User: Which surface of RsfS, a ribosomal silencing factor from Clostridia, does this nanobody cover?

Target: MESNQNLAEEIGRLIDSKKGDDIVILDLRGISSVADYFVIASGNSDRQVVAIADHVEDELAKHGIYSKYKDGMKTGRWVVIDYHDILVHIFHKEERDYYNLERLWNDAKKIVLTVDSKGSIHYN

Starting nanobody: QVQLVESGGGLVQAGGSLRLSCAASGRTLDIFRIGWFRQAQGKEREFVATIMWRDGRTYYTNSVKGRFTISRDDATNTVYLQMNSLKPEDTAIYYCAAGGIPLPPSRTGEENYDYWGQGTQVTVSS

The predicted pose of the binder on its target:
């Protein structure tokens, strides 16, 4: 069902509310068994990356949604939050291009999240 | 196209040490992590340890924590597995594996690794 897509989009809005940049959702269903979706974003500093990650976890926990695993918080260079079928990747902007997740799955449907002044998601 | 070559296996007495090497060549910019797996005769291959290529984060299976150390030499694209306090149950073929997907080190399944070496035998005598 589409509940994981809705969750991925909500994670994208949570990242945006903390001023995360370049928010991209990759739909990996039928392409890779590692997850249904990646949510990928950048922060401008290690402290912002950590703050974004904490915000996502805190808000989802209010709705009974808990991560399986979180790593990278000590450095704030690449934080991964594992929600089973959704992997959330929050990069320091200087690290994003090294990992280049979008190129790894060039066949994946890519949703570039652009949030207007009303909080609406625009697809690319 | 990544090639991995393991070396350093052999016969060692219980309590002894060995250091395994995994030399990576080819398109090494495609590597995000290197792990070690092992397969004892008659058993399924199991995860041992992994190291993230860029930031050096590590993860170990519980049975080797405190005894094995995975490390990387940035200059030579080589990953090492230092195995101390070896036990007979550590006897296995040890495989080096590389993952081309940026996954956290806790994602330990074989399906998360794309390239595999030929293996090197480690035998620990009692």
């Amino acid at each position: 069902m589409e509940s994981n897509q809705n969750l991925a989009e909500e994670i994208g809005r949570l990242i945006d509310s903390k001023k995360g940049d370049d928010i991209v959702i990759l739909d990996l269903r039928g392409i890779s068994s590692v997850a249904d979706y990646f949510v990928i974003a950048s922060g401008n500093s290690d402290r912002q990356v950590v703050a974004i990650a904490d915000h996502v976890e805190d808000e989802l926990a209010k709705h009974g949604i808990y991560s399986k695993y979180k790593d990278g918080m000590k450095t704030g260079r690449w934080v991964v939050i594992d929600y089973h079928d959704i992997l959330v990747h929050i990069f320091h902007k200087e690290e994003r291009d090294y990992y280049n997740l979008e190129r790894l799955w060039n066949d994946a449907k890519k949703i570039v999240l652009t949030v207007d002044s009303k909080g609406s998601i625009h697809y690319n | 196209q990544v090639q991995l070559v393991e070396s350093g296996g052999g016969l060692v007495q219980a309590g002894g040490s060995l250091r395994l090497s995994c030399a990576a060549s080819g398109r090494t910019l495609d590597i995000f992590r290197i792990g070690w797996f092992r397969q004892a005769q008659g058993k399924e291959r199991e995860f041992v340890a992994t190291i993230m290529w860029r930031d050096g984060r590590t993860y170990y299976t519980n049975s080797v924590k405190g005894r094995f150390t995975i490390s990387r030499d940035d200059a030579t694209n080589t990953v090492y597995l230092q195995m101390n306090s070896l036990k007979p149950e550590d006897t296995a073929i040890y495989y080096c594996a590389a993952g081309g997907i940026p996954l956290p080190p806790s994602r330990t399944g074989e399906e998360n690794y794309d390239y595999w070496g030929q293996g090197t035998q480690v035998t620990v005598s009692s």

Expert: It covers target strands bearing Tyr69, Asp71, Trp78 and Asp82, a helical patch with Glu95, Tyr98 and Tyr99, and loops at Val34 and His84. Numbering is sequential along each chain, not an antibody scheme. All structures and binding effects here are a model's predictions, plausible but unmeasured.

User: What do the binder substitutions Arg57Tyr and Leu103His do?

Expert: Arg57, in CDR2, forms a salt bridge with target Asp71 and meets Trp78 through packing and a backbone hydrogen bond. Leu103, in CDR3, touches target Val34. The variant is expected to be a weaker binder than the baseline, the best design so far. It has no reliable pose; lost charge pairing or added polarity beside valine could be responsible.

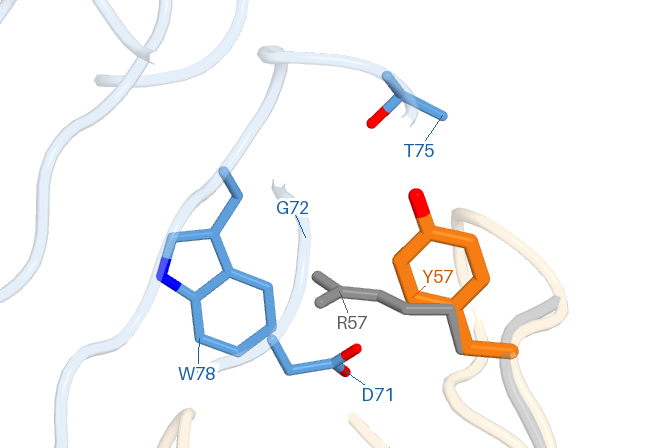
Arg57Tyr overlaid on the baseline pose near target Asp71 and Trp78, with the old side chain gray, the new orange and target residues blue. Here and below, any dashes link polar atoms that lie close in one sampled model; only those that persist from model to model count as bonds in the text.

User: And Arg57Tyr with Pro105Met and Asn112Phe?

Expert: In CDR3, Pro105 grazes target Tyr69 and Asp71, and Asn112 grazes Val34. Predicted binding is about unchanged, so the baseline stays. The nanobody docks differently: Tyr57 lies against target Tyr98, Phe112 against Tyr69, and Met105 brushes Tyr99. The new aromatic contacts may offset the lost salt bridge.

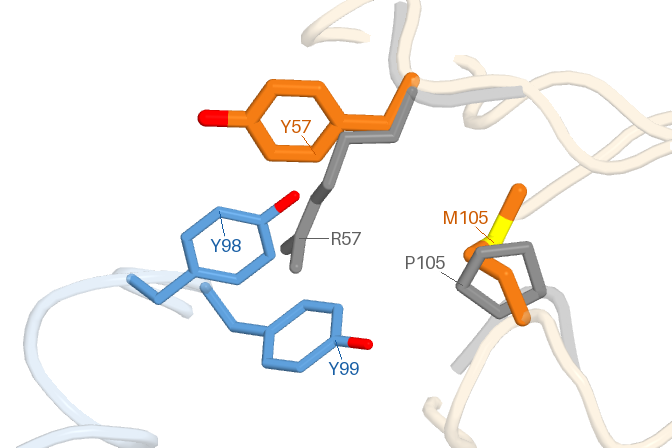
Arg57Tyr and Pro105Met near target Tyr98 and Tyr99, with the old binder overlaid on the new pose.

User: How about Met52Leu, Leu103Pro and Ser106Asp?

Expert: Met52 rests on target Trp78, Leu103 on Val34 and Ser106 on Tyr69. A much weaker binder is expected. The pose is uncertain, but proline might distort CDR3, and aspartate adds charge near an acidic strand.

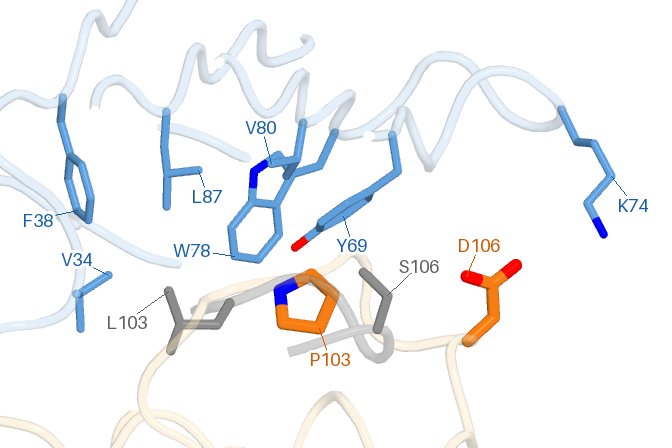
Leu103Pro and Ser106Asp near target Val34 and Tyr69.

User: What if Arg57Tyr comes with Pro105Leu?

Expert: Arg57 engages target Asp71 and Trp78, while Pro105 skims Tyr69 and Asp71. This pair is expected to be a weaker binder. No dependable pose emerges, and leucine may not compensate for the missing arginine.

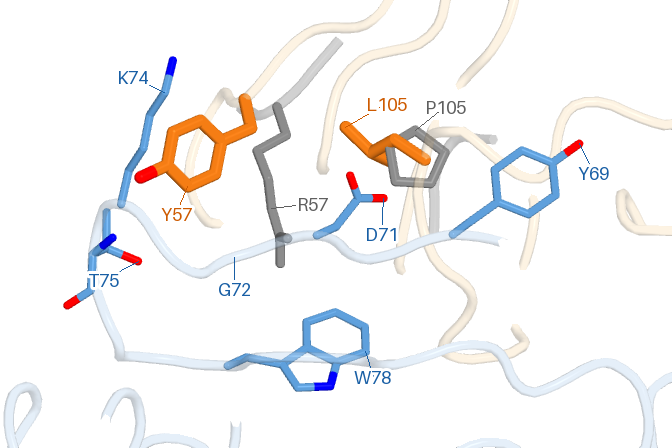
Arg57Tyr and Pro105Leu near target Tyr69, Asp71 and Trp78.

User: And Arg54Ile, Arg57Lys and Pro104Leu?

Expert: Arg54 pairs with target Glu95 and lies along Tyr98 and Tyr99, Arg57 pairs with Asp71, and Pro104 contacts Tyr69 and Val80. The result is expected to be a far weaker binder, with no trustworthy placement. Lysine preserves one charge, but isoleucine removes the other, and leucine may loosen CDR3.

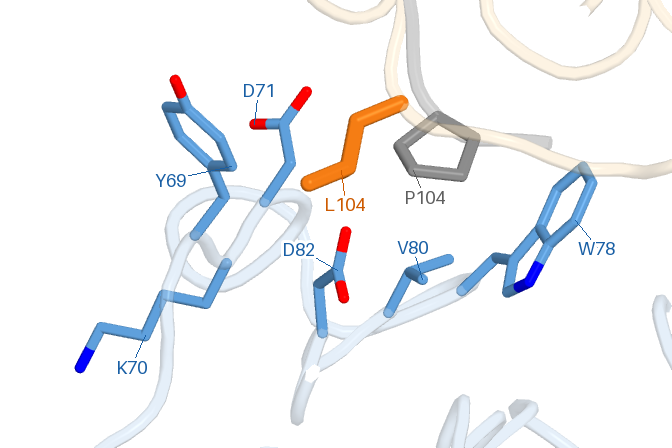
Pro104Leu near target Tyr69 and Val80.

User: What about Asp55Tyr, Arg57Val and Arg107Met?

Expert: Asp55 brushes target Tyr99, and Arg57 holds Asp71. Arg107 forms a salt bridge with target Asp82, touches Leu87 and hydrogen-bonds to the Val34 and His84 backbones. An about equally strong binder is expected, leaving the baseline in place. In a different pose, Tyr55 contacts target Tyr99 and Leu104 and bonds to Tyr99's backbone, Val57 meets Tyr98, and Met107 meets Asp71. Fresh packing perhaps balances the lost charges.

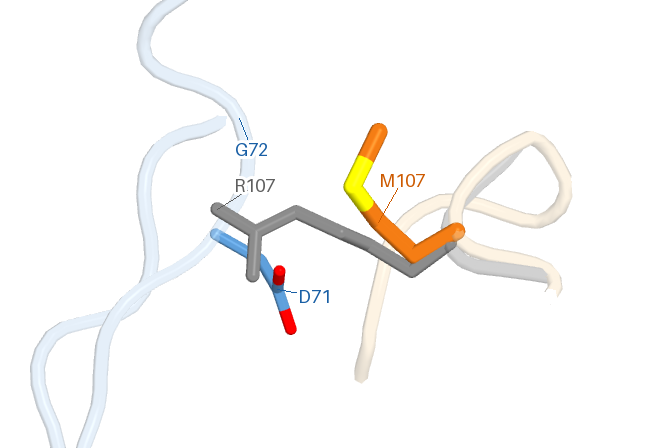
Arg107Met near target Asp71 and Gly72, with the old binder overlaid on the new pose.

User: Arg57Asn with Pro102Gly?

Expert: Arg57 spans target Asp71 and Trp78; Pro102 nestles among Trp78, Tyr99 and Leu101. The prediction is a much weaker binder, without a credible pose. Asparagine lacks arginine's reach and charge, and glycine probably leaves the hydrophobic patch unfilled.

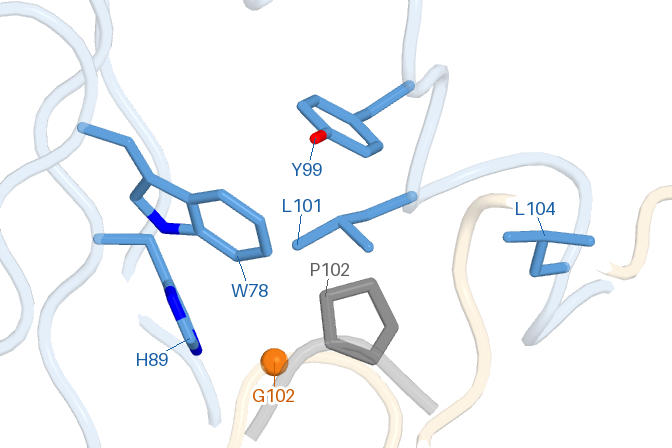
Pro102Gly near target Trp78, Tyr99 and Leu101.

User: And Pro102Gly with Ile31Asp?

Expert: Ile31, in CDR1, only skims target Tyr98, while Pro102 occupies that patch. This version is expected to be a weaker binder. The pose shifts: Asp31 pairs with target Arg103 and touches Leu104, and Gly102's backbone bonds to His89. These gains apparently cannot repay the loss of proline packing, binder Phe32's contacts with target Tyr98 and Tyr99, and Arg54's salt bridge.

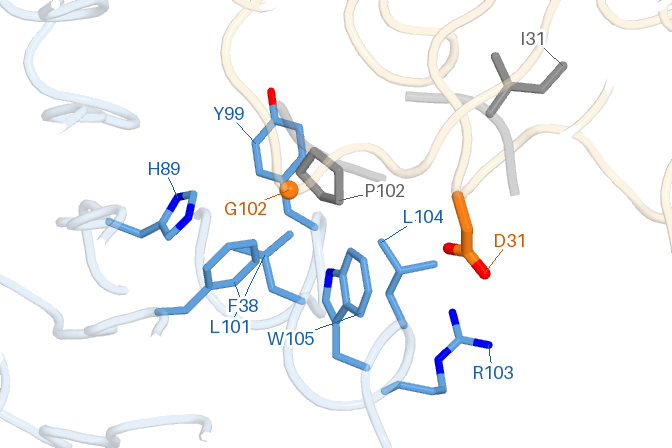
Pro102Gly and Ile31Asp near target His89, Arg103 and Leu104.

User: What do Phe32Ile and Leu103Phe do?

Expert: Phe32 leans on target Tyr98 and Tyr99, and Leu103 on Val34. Together the substitutions are expected to give a far weaker binder. With no settled pose, lost aromatic packing and crowding near Val34 are only guesses.

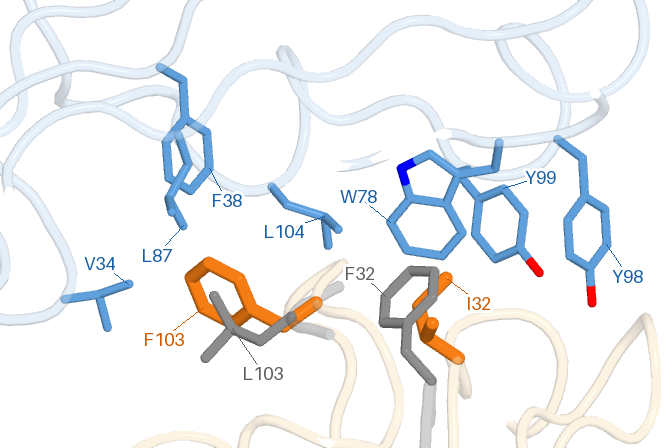
Leu103Phe and Phe32Ile near target Val34, Tyr98 and Tyr99.

User: How about Arg54Lys, Arg57Leu and Pro102Asp?

Expert: The arginines pair with target Glu95 and Asp71, and Pro102 sits against Trp78, Tyr99 and Leu101. Expect a much weaker binder. Its placement is unresolved, though burying aspartate among hydrophobic side chains is probably costly.

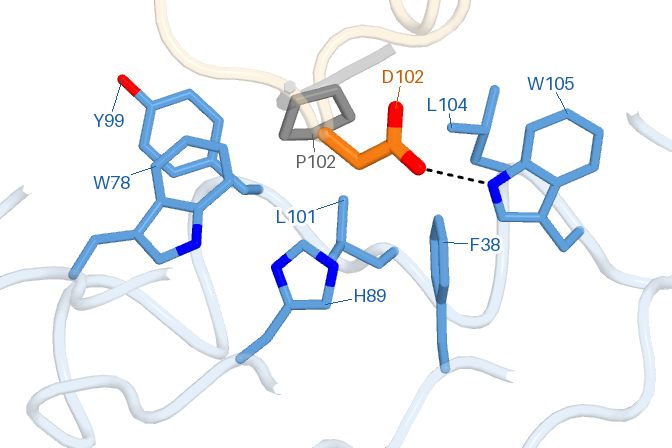
Pro102Asp near target Trp78, Tyr99 and Leu101.

User: And Pro102Asp with Pro105Ala and Ser106Ile?

Expert: Pro102 fills the same patch, and Pro105 and Ser106 border target Tyr69. Even with the arginines intact, this is expected to be a far weaker binder. It lacks a reliable pose; buried charge or a floppier CDR3 could explain that.

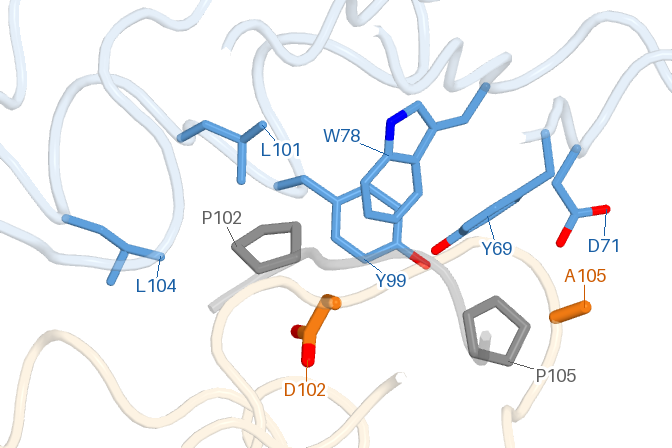
Pro102Asp and Pro105Ala near target Tyr69, Trp78 and Leu101.

User: What about Ile31Thr, Pro105Leu and Asn112Tyr?

Expert: All replace marginal contacts: Ile31 with target Tyr98, Pro105 with Tyr69 and Asp71, and Asn112 with Val34. The variant is expected to be a much stronger binder and becomes the baseline. Thr31 contacts target Tyr98 and Tyr99, Tyr112 rests on Val34, and Leu105 just brushes Tyr69. Binder Phe32 leaves Tyr98 and Tyr99, while Asp30 and Arg54 gain hydrogen bonds to Tyr98. Smaller, polar threonine may let CDR1 settle better, though no substitution can be credited alone.

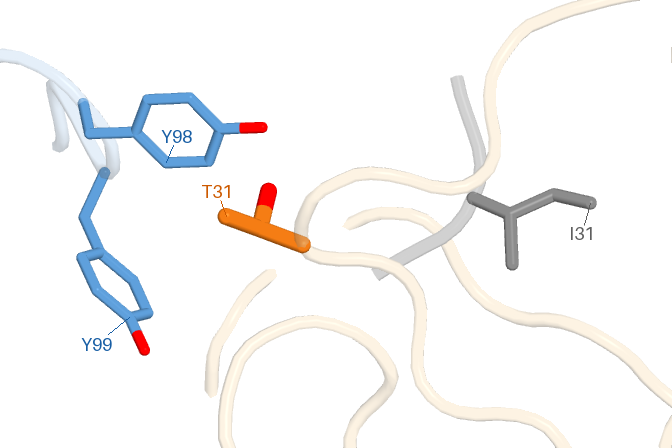
Ile31Thr near target Tyr98 and Tyr99, with the old binder overlaid on the new pose.

User: From there, Arg54Tyr, Arg57Phe and Ser106Val?

Expert: Arg54 engages target Glu95, Tyr98 and Tyr99, and Ser106 touches Tyr69. Arg57 still meets Asp71 and Trp78, now without a salt bridge. A far weaker binder is expected, and no pose is convincing. Aromatic rings presumably cannot reproduce the arginines' polar bonds.

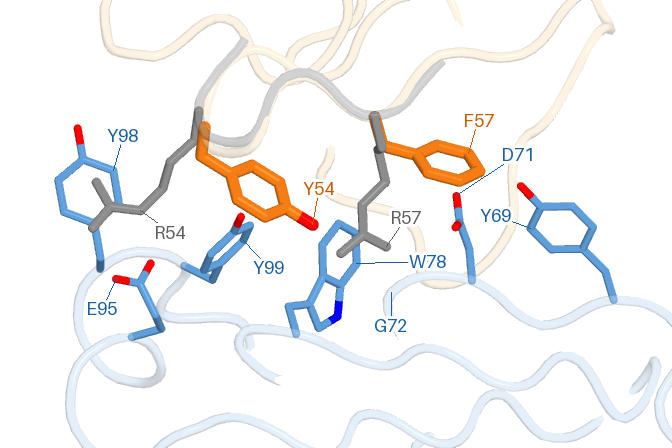
Arg54Tyr and Arg57Phe overlaid on the baseline pose near target Asp71, Trp78 and Glu95.

User: And Leu103Val with Leu105Pro?

Expert: Leu103 contacts target Val34, and Leu105 grazes Tyr69. This round is expected to yield a much weaker binder. The pose shifts, leaving Val103 skimming target Trp78 and Pro105 without a lasting partner. Binder Phe32 finds target Trp78 and Leu101, but Asp30 and Thr31 lose Tyr98. A shorter side chain or restored proline may reshape CDR3 and so displace CDR1.

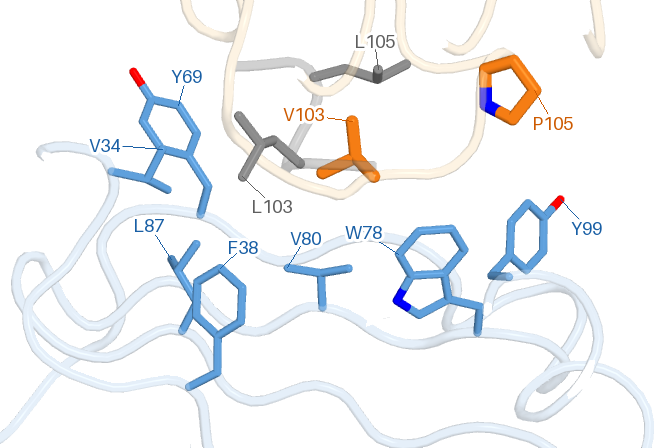
Leu103Val and Leu105Pro near target Val34, Tyr69 and Trp78.

User: Pro102Tyr with Ser106Met?

Expert: Pro102 lies among target Trp78, Tyr99 and Leu101, and Ser106 against Tyr69. The pair is expected to be a far weaker binder. No firm pose appears; either larger side chain may overcrowd its site.

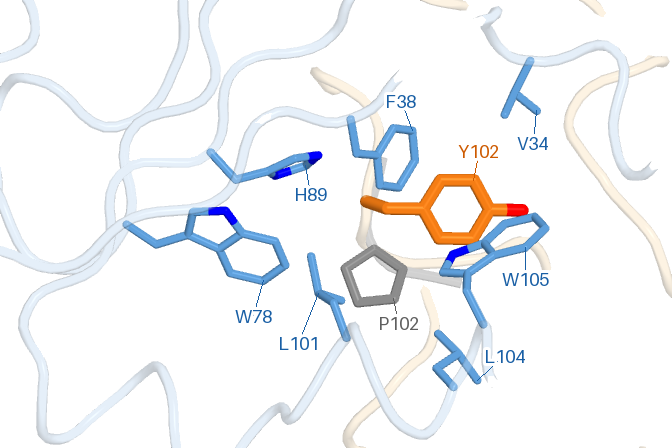
Pro102Tyr near target Trp78, His89 and Leu101.

User: How about Ile101Thr and Tyr112Val?

Expert: In CDR3, Ile101 touches target Trp105, and Tyr112 touches Val34. This is expected to be a stronger binder and becomes the baseline. Thr101 keeps the Trp105 contact, Val112 has no steady partner, and binder Leu103 gains target Phe38. Less bulk may let the loop seat more closely, so Tyr112's contact seems dispensable.

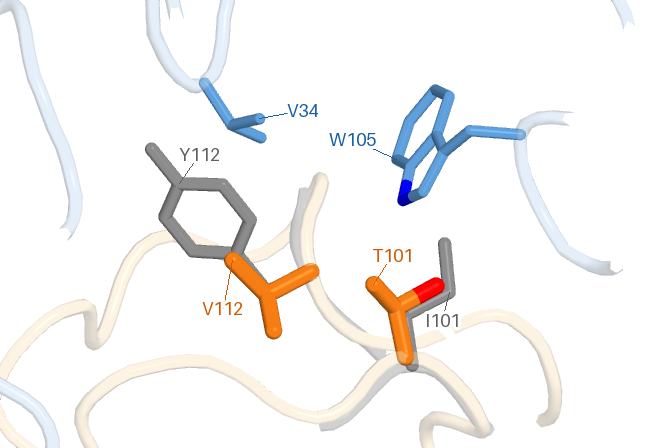
Ile101Thr and Tyr112Val near target Val34 and Trp105.

User: And Asp30Val, Asp55Tyr and Ser106Phe?

Expert: Asp30 touches and hydrogen-bonds to target Tyr98, Asp55 skims Trp78 and Tyr99, and Ser106 meets Tyr69. The expectation is a much weaker binder, with no dependable pose. Valine cannot make that hydrogen bond, and the added rings may not fit.

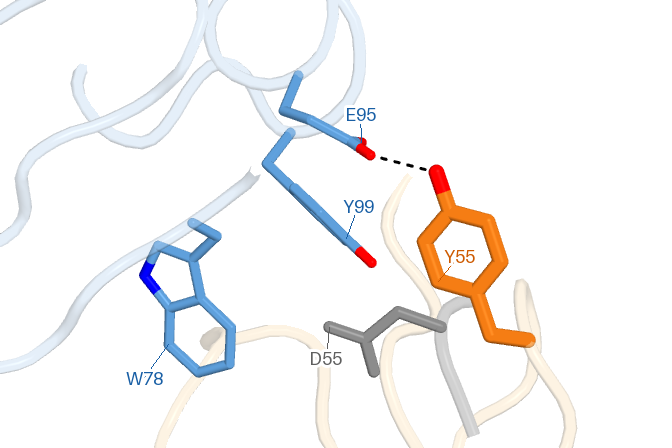
Asp55Tyr near target Trp78, Glu95 and Tyr99.

User: Which design is best overall?

Expert: The one carrying Ile31Thr, Ile101Thr, Pro105Leu and Asn112Val. It has a confidently modelled interface and is expected to be a much stronger binder than the starting nanobody.

Its sequence: QVQLVESGGGLVQAGGSLRLSCAASGRTLDTFRIGWFRQAQGKEREFVATIMWRDGRTYYTNSVKGRFTISRDDATNTVYLQMNSLKPEDTAIYYCAAGGTPLPLSRTGEEVYDYWGQGTQVTVSS

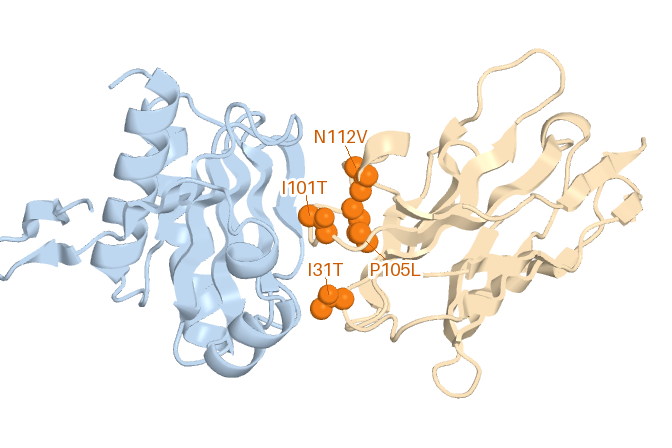
The final complex, target pale blue and binder pale orange, with side chains that differ from the start as orange spheres.

User: What does this target want from a binder?

Expert: The predictions favor small polar residues, binder Asp30 and Thr31, against target Tyr98 and Tyr99, and Thr101 against Trp105. They favor arginine at binder position 54 for target Glu95, at 57 for Asp71 and Trp78, and at 107 for Asp82, despite nearby Lys68. Replacing Arg57 breaks even only in different poses.

Compact hydrophobic side chains supply much of the packing: binder Pro102 among target Trp78, Tyr99, Leu101 and Leu104, Leu103 against Val34 and Phe38, Pro104 against Tyr69 and Val80, and Met52 against Trp78. The predictions argue against glycine, charge or bulk at binder position 102, replacing Leu103, and enlarging Ser106. Because substitutions always come in groups, each individual preference remains an inference.